Nanobody recognition of an MmcQ/YjbR family protein from Lactococcus

The target is an MmcQ/YjbR family DNA-binding protein from Lactococcus, and the sequence shown may be one domain of it. The binder is a nanobody of 119 residues. Both are numbered sequentially along the chain shown, not by an antibody scheme.

Target sequence: MEKQELIDFCLSLGPTYVDYPFKKNDGSTDTTVVRHLKNKKIFALISERPKDKKDPLKEEVDLIIALKQKPELSEELRENFKAIEPAWHVNKTHWNDVYINSDMEDESIQKLISQSYELIRPKK

Starting nanobody sequence: QVQLVESGGGLVQAGGSLRLSCGASGTGLILLGPGWYRQASGKQRELVASIFLMGLTKYADSVKGRFTISRDNAKNTVYLQMNSLKPEDTAVYYCKARVLRGSSKEDYWGQGTQVTVSS

Computed backbone of the complex, before any changes:
């Protein structure tokens, strides 16, 4: 699954929009966030992470989406999938970094995106 | 006492199908990450399939497209539908689950059920 396909899936879930809140000094951005339209809260952060942090001259990257999950699912996923790590840059309980094109099927990743969307949606 | 009990093993010809079941005894339990493992004679035990919350699944590459794991939470039962069986699928099949009961969280294995696929 490619980056644009991830973004398109996130936007298909309902009234949502894309934002780029983390710009670098040169005006470029490494992170795409997807927000609920009504409450403006982030339910997905899409970024690229270097495969080898020790060798910055290598341009190979991993595509990653940070998502919120229910606690019991988060625990299962971290224990059973290489693709799942505790989210590094989100200071909130039960957010995971999900590595795209690792050991988790695209359909399963789409289910995780949907749970993050639902957990964060506006309440009536 | 919690017990996992497998059933549905047996002898089948290549190309055939079997359905394995794993039932958990007891009340007030929740199965976390239940799955099937297999061990052929002289080999290490390997994961075949696991099923997680929200119906997320994980399969060994050797069984993808042929085997399907499912669960019935009302019966605390996990199933493995095995289609297009090959002689290399011959093994003892074990059910494994982490069982949550009250504040207790422990891993359990079944006794195993033999699957033999003849050519």

Every structure and every binding effect described here is computed, not measured; plausible as they are, they remain predictions.

In the starting model, the nanobody lies against a target surface rich in acidic residues. CDR2 does most of the work. F52 rests against the target's E76, N80 and F81; L53 covers E72, L73 and E76, and its backbone hydrogen-bonds to E76; M54 reaches L73, K111 and Q115; L56 meets S108, K111 and L112. K58 forms a salt bridge with D103, hydrogen-bonds to the backbone of N80 and lies against F81. Around this core, the backbone of G33 in CDR1 hydrogen-bonds to E76, and three more salt bridges join binder to target: K64 (framework) to E105, and R98 and K105 (both CDR3) to E79 and E75. Each step below changes one or two binder residues and is compared with the reference, the best design so far.

Step 1 combines L53I/L56H. In the reference, L53 covers the target's E72, L73 and E76 and its backbone hydrogen-bonds to E76, while L56 touches S108, K111 and L112. Predicted affinity after L53I/L56H stands far below that of the reference, which is kept. The model finds no placement it can trust for either new residue, so new contacts cannot be read. One likely factor is that histidine is more polar than the leucine it replaces beside L112.

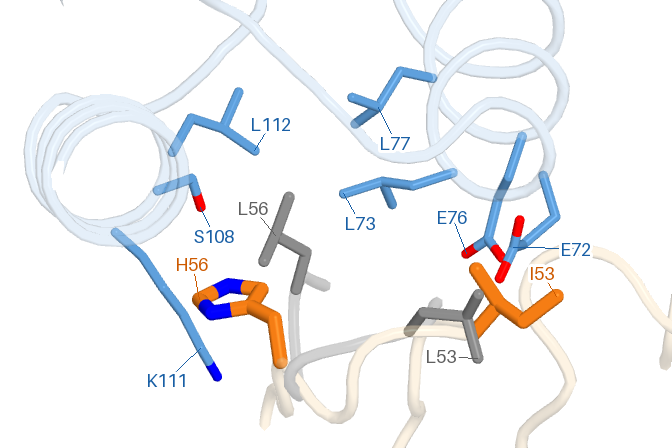
L53I and L56H near the target's E72, L73, E76, K111 and L112, with the old side chains in gray, the new ones in orange and the target's residues in blue. In every panel, a dashed line is a polar contact in that particular model; a bond that most other predictions lack is treated as absent in the text.

Step 2 tries L53F/M54S. L53 has the contacts just described, and M54 lies against the target's L73, K111 and Q115. The L53F/M54S pair is predicted to compromise affinity for the target severely, and the reference stays. Again the modelled pose is too uncertain to interpret. Serine is probably too short to replace methionine's broad nonpolar contact, though the pair does not show which mutation matters more.

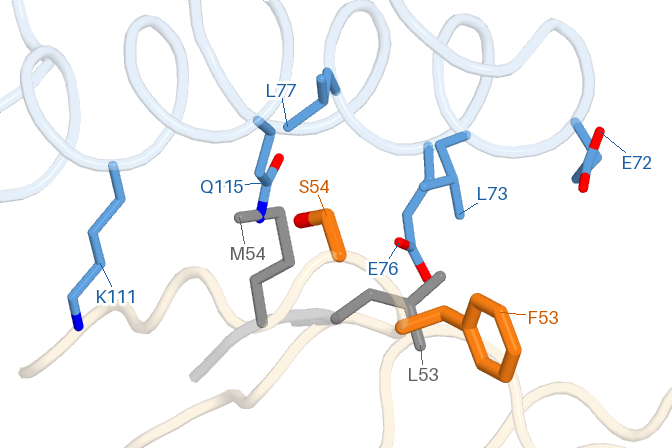
L53F and M54S near the target's E72, L73, E76, K111 and Q115.

Step 3 introduces I30R/G55D. I30, in CDR1, has no lasting contact with the target, and G55, in CDR2, only grazes K111. With I30R/G55D engineered into the binder, the target is predicted to find it a tighter partner, by a plain margin, and the double mutant becomes the reference. R30 now forms a salt bridge with the target's E72, while D55 still only grazes K111. The new salt bridge is a reasonable explanation, but the two mutations are not separated.

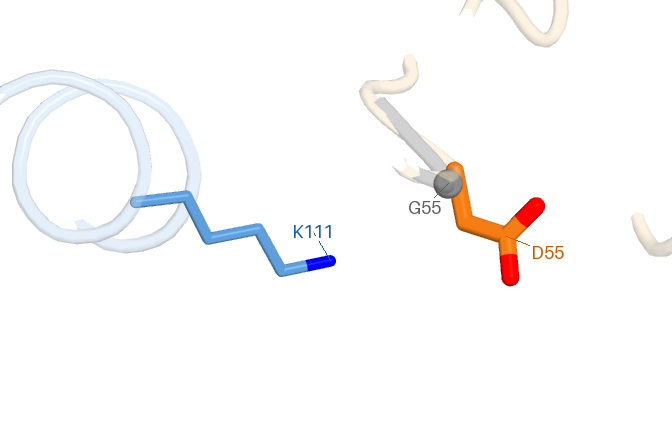
G55D beside the target's K111.

Step 4 pairs L56H/T57Q. In the new reference, L56 touches the target's S108 and K111, and T57 has slight contact with F81 and S108. Seemingly, the L56H/T57Q variant's predicted affinity is much lower than that of the reference, which is retained. Neither new side chain is placed reliably. The loss of a nonpolar side chain at 56 may contribute, as in step 1, but a different partner mutation is present each time.

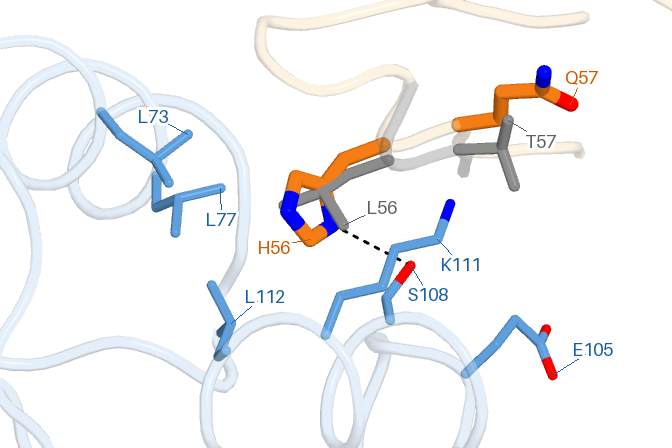
L56H and T57Q near the target's L77, E105, S108, K111 and L112.

Step 5 makes F52N/Y59D. F52 lies against the target's E76, N80 and F81, and Y59 brushes E105. The model says F52N/Y59D weakens the interface drastically, so the reference is unchanged. It offers no dependable position for either residue. Asparagine lacks the aromatic ring that F52 sets against F81, which is a probable part of the loss.

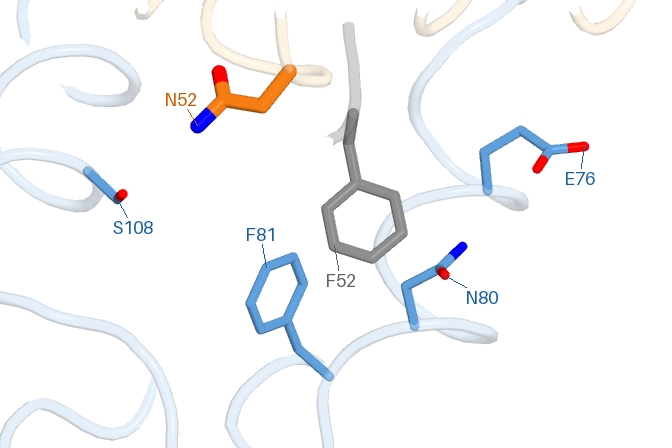
F52N near the target's E76, N80, F81 and S108.

Step 6 is a single mutation, F52Y, at the same contact with the target's E76, N80 and F81. Predicted affinity after F52Y stands about level with that of the reference, and the mutation is not carried forward. Y52 touches the same three residues. The likely reason is that the aromatic ring is preserved, while the added hydroxyl gains no contact of its own.

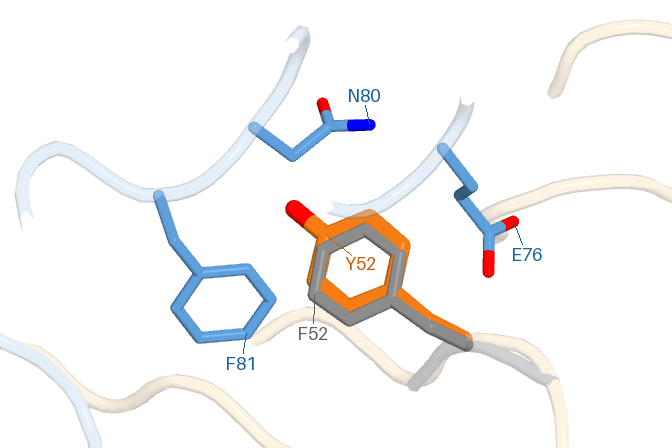
F52Y against the target's E76, N80 and F81.

Step 7 joins T57S/R98L. T57 lightly touches the target's F81 and S108, and R98, in CDR3, forms a salt bridge with E79. The T57S/R98L mutations are predicted to compromise affinity for the target heavily, and the reference stands. S57 keeps the slight contacts of T57, but L98 has no lasting contact, and the salt bridge between R30 and E72 disappears as well. Losing positive charge opposite an acidic surface probably accounts for much of the drop.

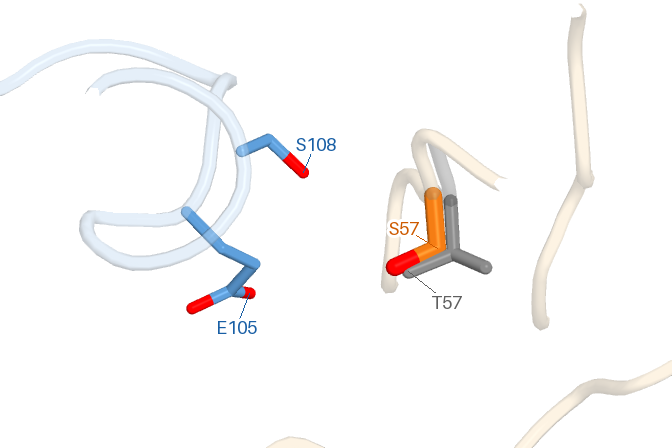
T57S near the target's E105 and S108.

Step 8 changes D55W alone. D55, carried forward from step 3, makes only marginal contact with the target's K111. If D55W is engineered into this binder, the target is predicted to find it a far looser partner; the reference keeps its aspartate. The tryptophan has no trustworthy modelled position. Its bulk is the simplest suspect, since both glycine and aspartate are accommodated here.

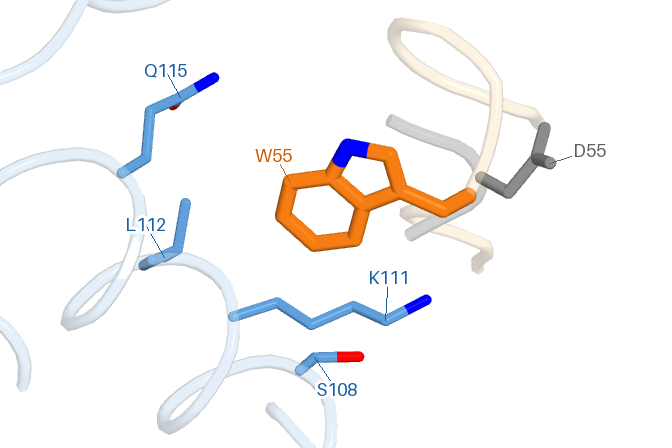
D55W near the target's S108, K111, L112 and Q115.

Step 9 tests T57W/K58Y. T57 has its slight contacts with the target's F81 and S108. K58 is more deeply engaged: it forms a salt bridge with D103, hydrogen-bonds to the backbone of N80 and lies against F81. Seemingly, the T57W/K58Y variant's predicted affinity is far lower than the reference's, and the reference remains. The new contacts are too uncertain to describe, but tyrosine carries no positive charge with which to pair with D103, a likely cost.

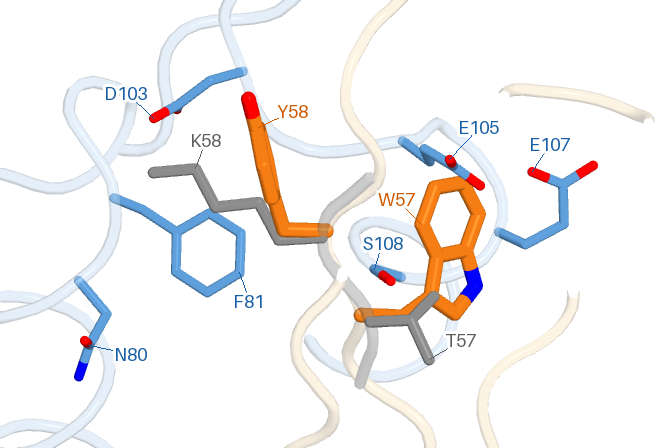
T57W and K58Y laid onto the reference's pose, near the target's N80, F81, D103, E105 and S108.

Step 10 isolates L56E, at the position that touches the target's S108 and K111. The model says L56E weakens the interface greatly, and the reference is kept. No reliable pose emerges. A glutamate might have been expected to pair with K111, yet any such attraction evidently does not compensate; the likelier issue is a charged side chain where a nonpolar one is favored.

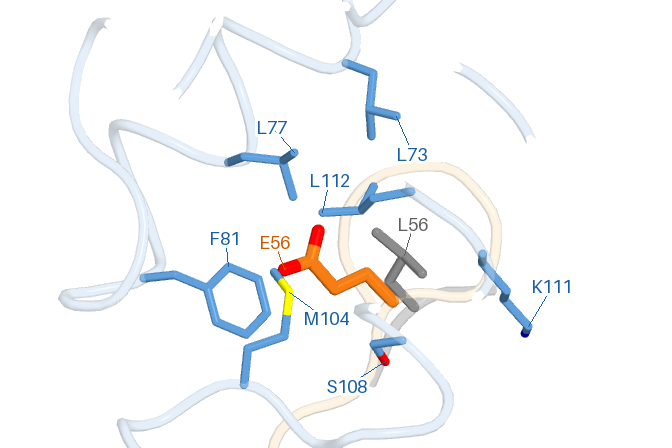
L56E laid onto the reference's pose, near the target's L73, L77, F81, K111 and L112.

Step 11 combines R30S/M54D. R30 forms the salt bridge with the target's E72; M54 covers L73, K111 and Q115, and its backbone hydrogen-bonds to K111. Predicted affinity after R30S/M54D stands below that of the reference, a plain loss, and the reference holds. S30 has no lasting contact. D54 gains a salt bridge with K70 and a hydrogen bond to Q115, while L56 now touches L73 and K64 touches E105. These gains apparently do not repay the lost salt bridge and the lost nonpolar contact of M54.

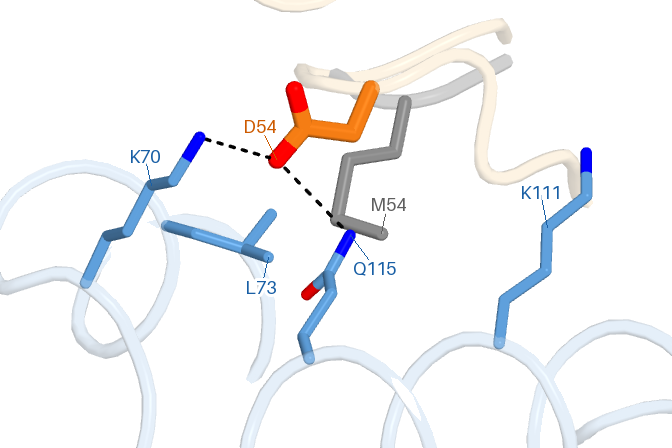
M54D near the target's K70, L73, K111 and Q115.

Step 12 brings in L53D/L56R. L53 lies over the target's E72, L73 and E76, with its backbone hydrogen bond to E76, and L56 touches S108 and K111. The L53D/L56R mutations are predicted to compromise affinity for the target profoundly, leaving the reference in place. The model gives no confident account of the new contacts. Like charges probably repel at both sites, with D53 near E72 and E76 and R56 near K111.

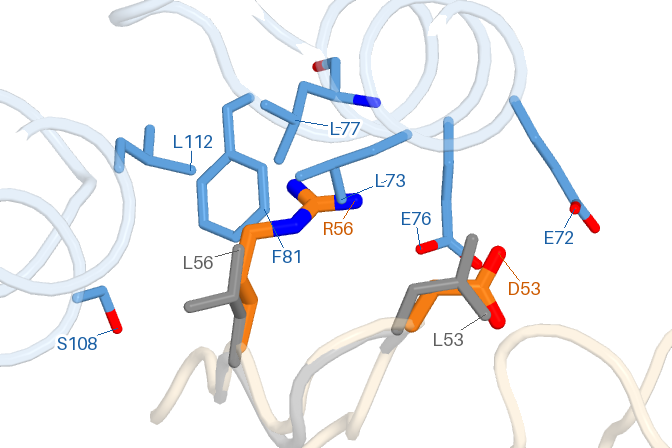
L53D and L56R laid onto the reference's pose, near the target's E72, L73, E76, S108 and L112.

Step 13 returns to position 56 with L56I alone, replacing the leucine that touches the target's S108 and K111. If L56I is engineered into this binder, the target is predicted to find it a tighter partner, a plain gain, and I56 joins the reference. I56 now meets F81, S108 and L112, and the backbone of D55 hydrogen-bonds to K111. Closer contact with the nonpolar F81 and L112 may explain the improvement.

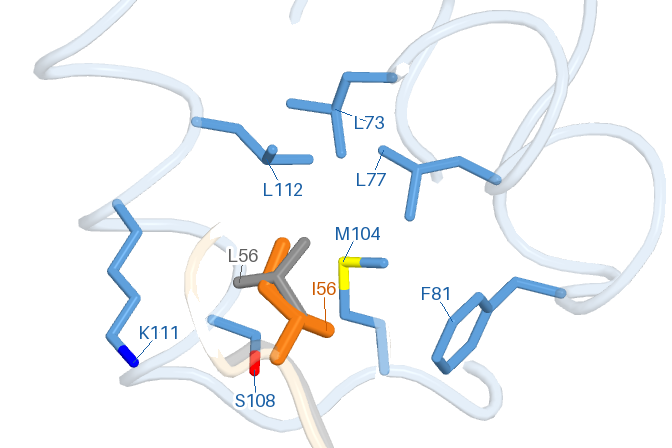
L56I near the target's L77, F81, S108, K111 and L112.

Step 14 makes F52T/L53R. F52 rests against the target's E76, N80 and F81; L53 covers E72, L73 and E76 and hydrogen-bonds to E76 through its backbone. Seemingly, the F52T/L53R variant's predicted affinity is very much lower than the reference's, and the reference stays. T52 keeps only E76. R53 gains a salt bridge with E72 and retains the backbone hydrogen bond, but no longer covers L73 or E76. One added salt bridge seems a poor exchange for nonpolar contact lost at two positions.

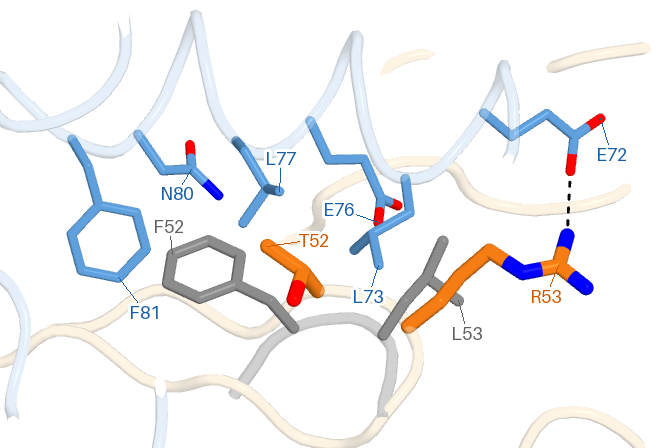
F52T and L53R near the target's E72, L73, E76, N80 and F81.

Step 15 pairs G33S/L100I. The backbone of G33 hydrogen-bonds to the target's E76, and L100, in CDR3, barely reaches E72. The model says G33S/L100I strengthens the interface by a plain margin, and both mutations enter the reference. S33 keeps the backbone hydrogen bond, adds another to E76 and lies against that residue. I100 has no lasting contact, while neighboring L32 now touches E72. The polar serine beside E76 is a plausible source of the gain, though L100I is not tested apart.

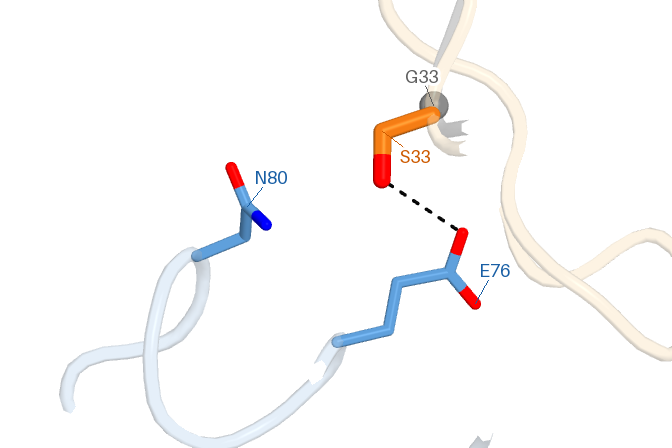
G33S near the target's E76 and N80.

Step 16 tries S33N/K58N. S33 has the E76 contacts just gained, and K58 has its salt bridge with the target's D103, its hydrogen bond to the backbone of N80 and its contact with F81. Predicted affinity after S33N/K58N stands below that of the reference, again a plain loss, and neither mutation is kept. N33 retains one hydrogen bond to E76, and N58 touches only F81. R98 gains a salt bridge with E76, but the backbone hydrogen bond from L53 is lost. Asparagine's lack of charge opposite D103 is a likely contributor.

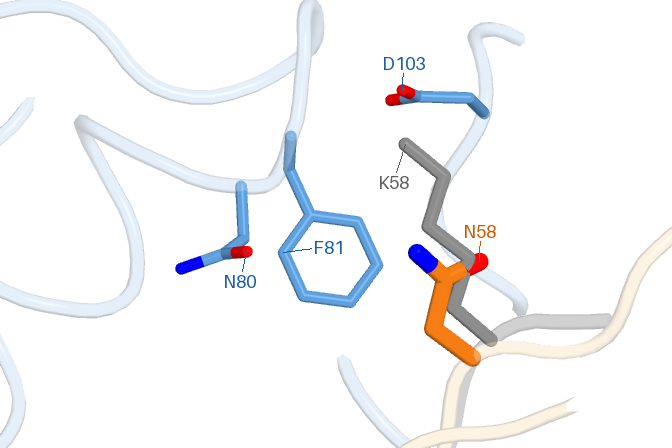
K58N near the target's N80, F81 and D103.

The best design overall is therefore the one from step 15, which carries I30R, G33S, G55D, L56I and L100I. It is predicted to bind far better than the starting nanobody.

Final nanobody sequence: QVQLVESGGGLVQAGGSLRLSCGASGTGLRLLSPGWYRQASGKQRELVASIFLMDITKYADSVKGRFTISRDNAKNTVYLQMNSLKPEDTAVYYCKARVIRGSSKEDYWGQGTQVTVSS

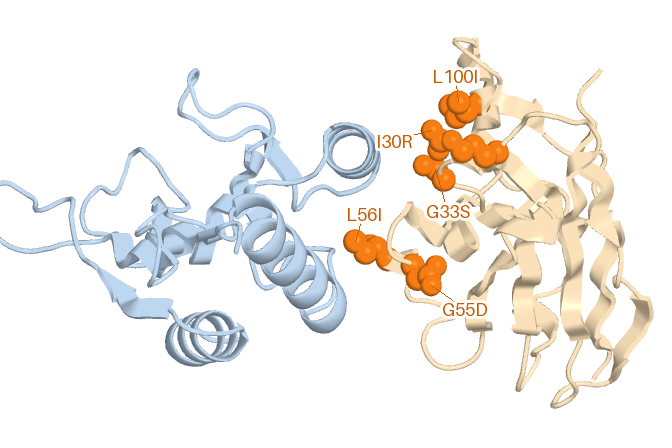
The whole final complex, with the target in pale blue, the nanobody in pale orange and the side chains that differ from the start as orange spheres.

What the predictions favor is a nonpolar CDR2 core framed by positive charge. Position 56 gives the clearest lesson: isoleucine alone improves on leucine, glutamate alone is very costly, and histidine and arginine appear only in losing pairs. Position 52 wants an aromatic ring: tyrosine matches phenylalanine, whereas asparagine and threonine fall in losing pairs. Leucine at 53 and methionine at 54 are best left alone, although every replacement there was tested alongside another mutation. Position 55 accepts small residues but not tryptophan.

Around that core, the target's acidic residues favor basic partners: R30 for E72, K58 for D103 and R98 for E79. All three are supported by paired mutations, so their separate contributions remain uncertain. K64 and K105 make similar salt bridges to E105 and E75 but were never varied. At 33, a small polar serine suits E76, with the same caution about its partner mutation. Position 57 is unresolved, since its changes always came in losing pairs.

What to avoid is polar or charged substitution within the nonpolar core, even when a new salt bridge seems to be on offer, along with bulk at 55 and the loss of positive charge facing the acidic surface.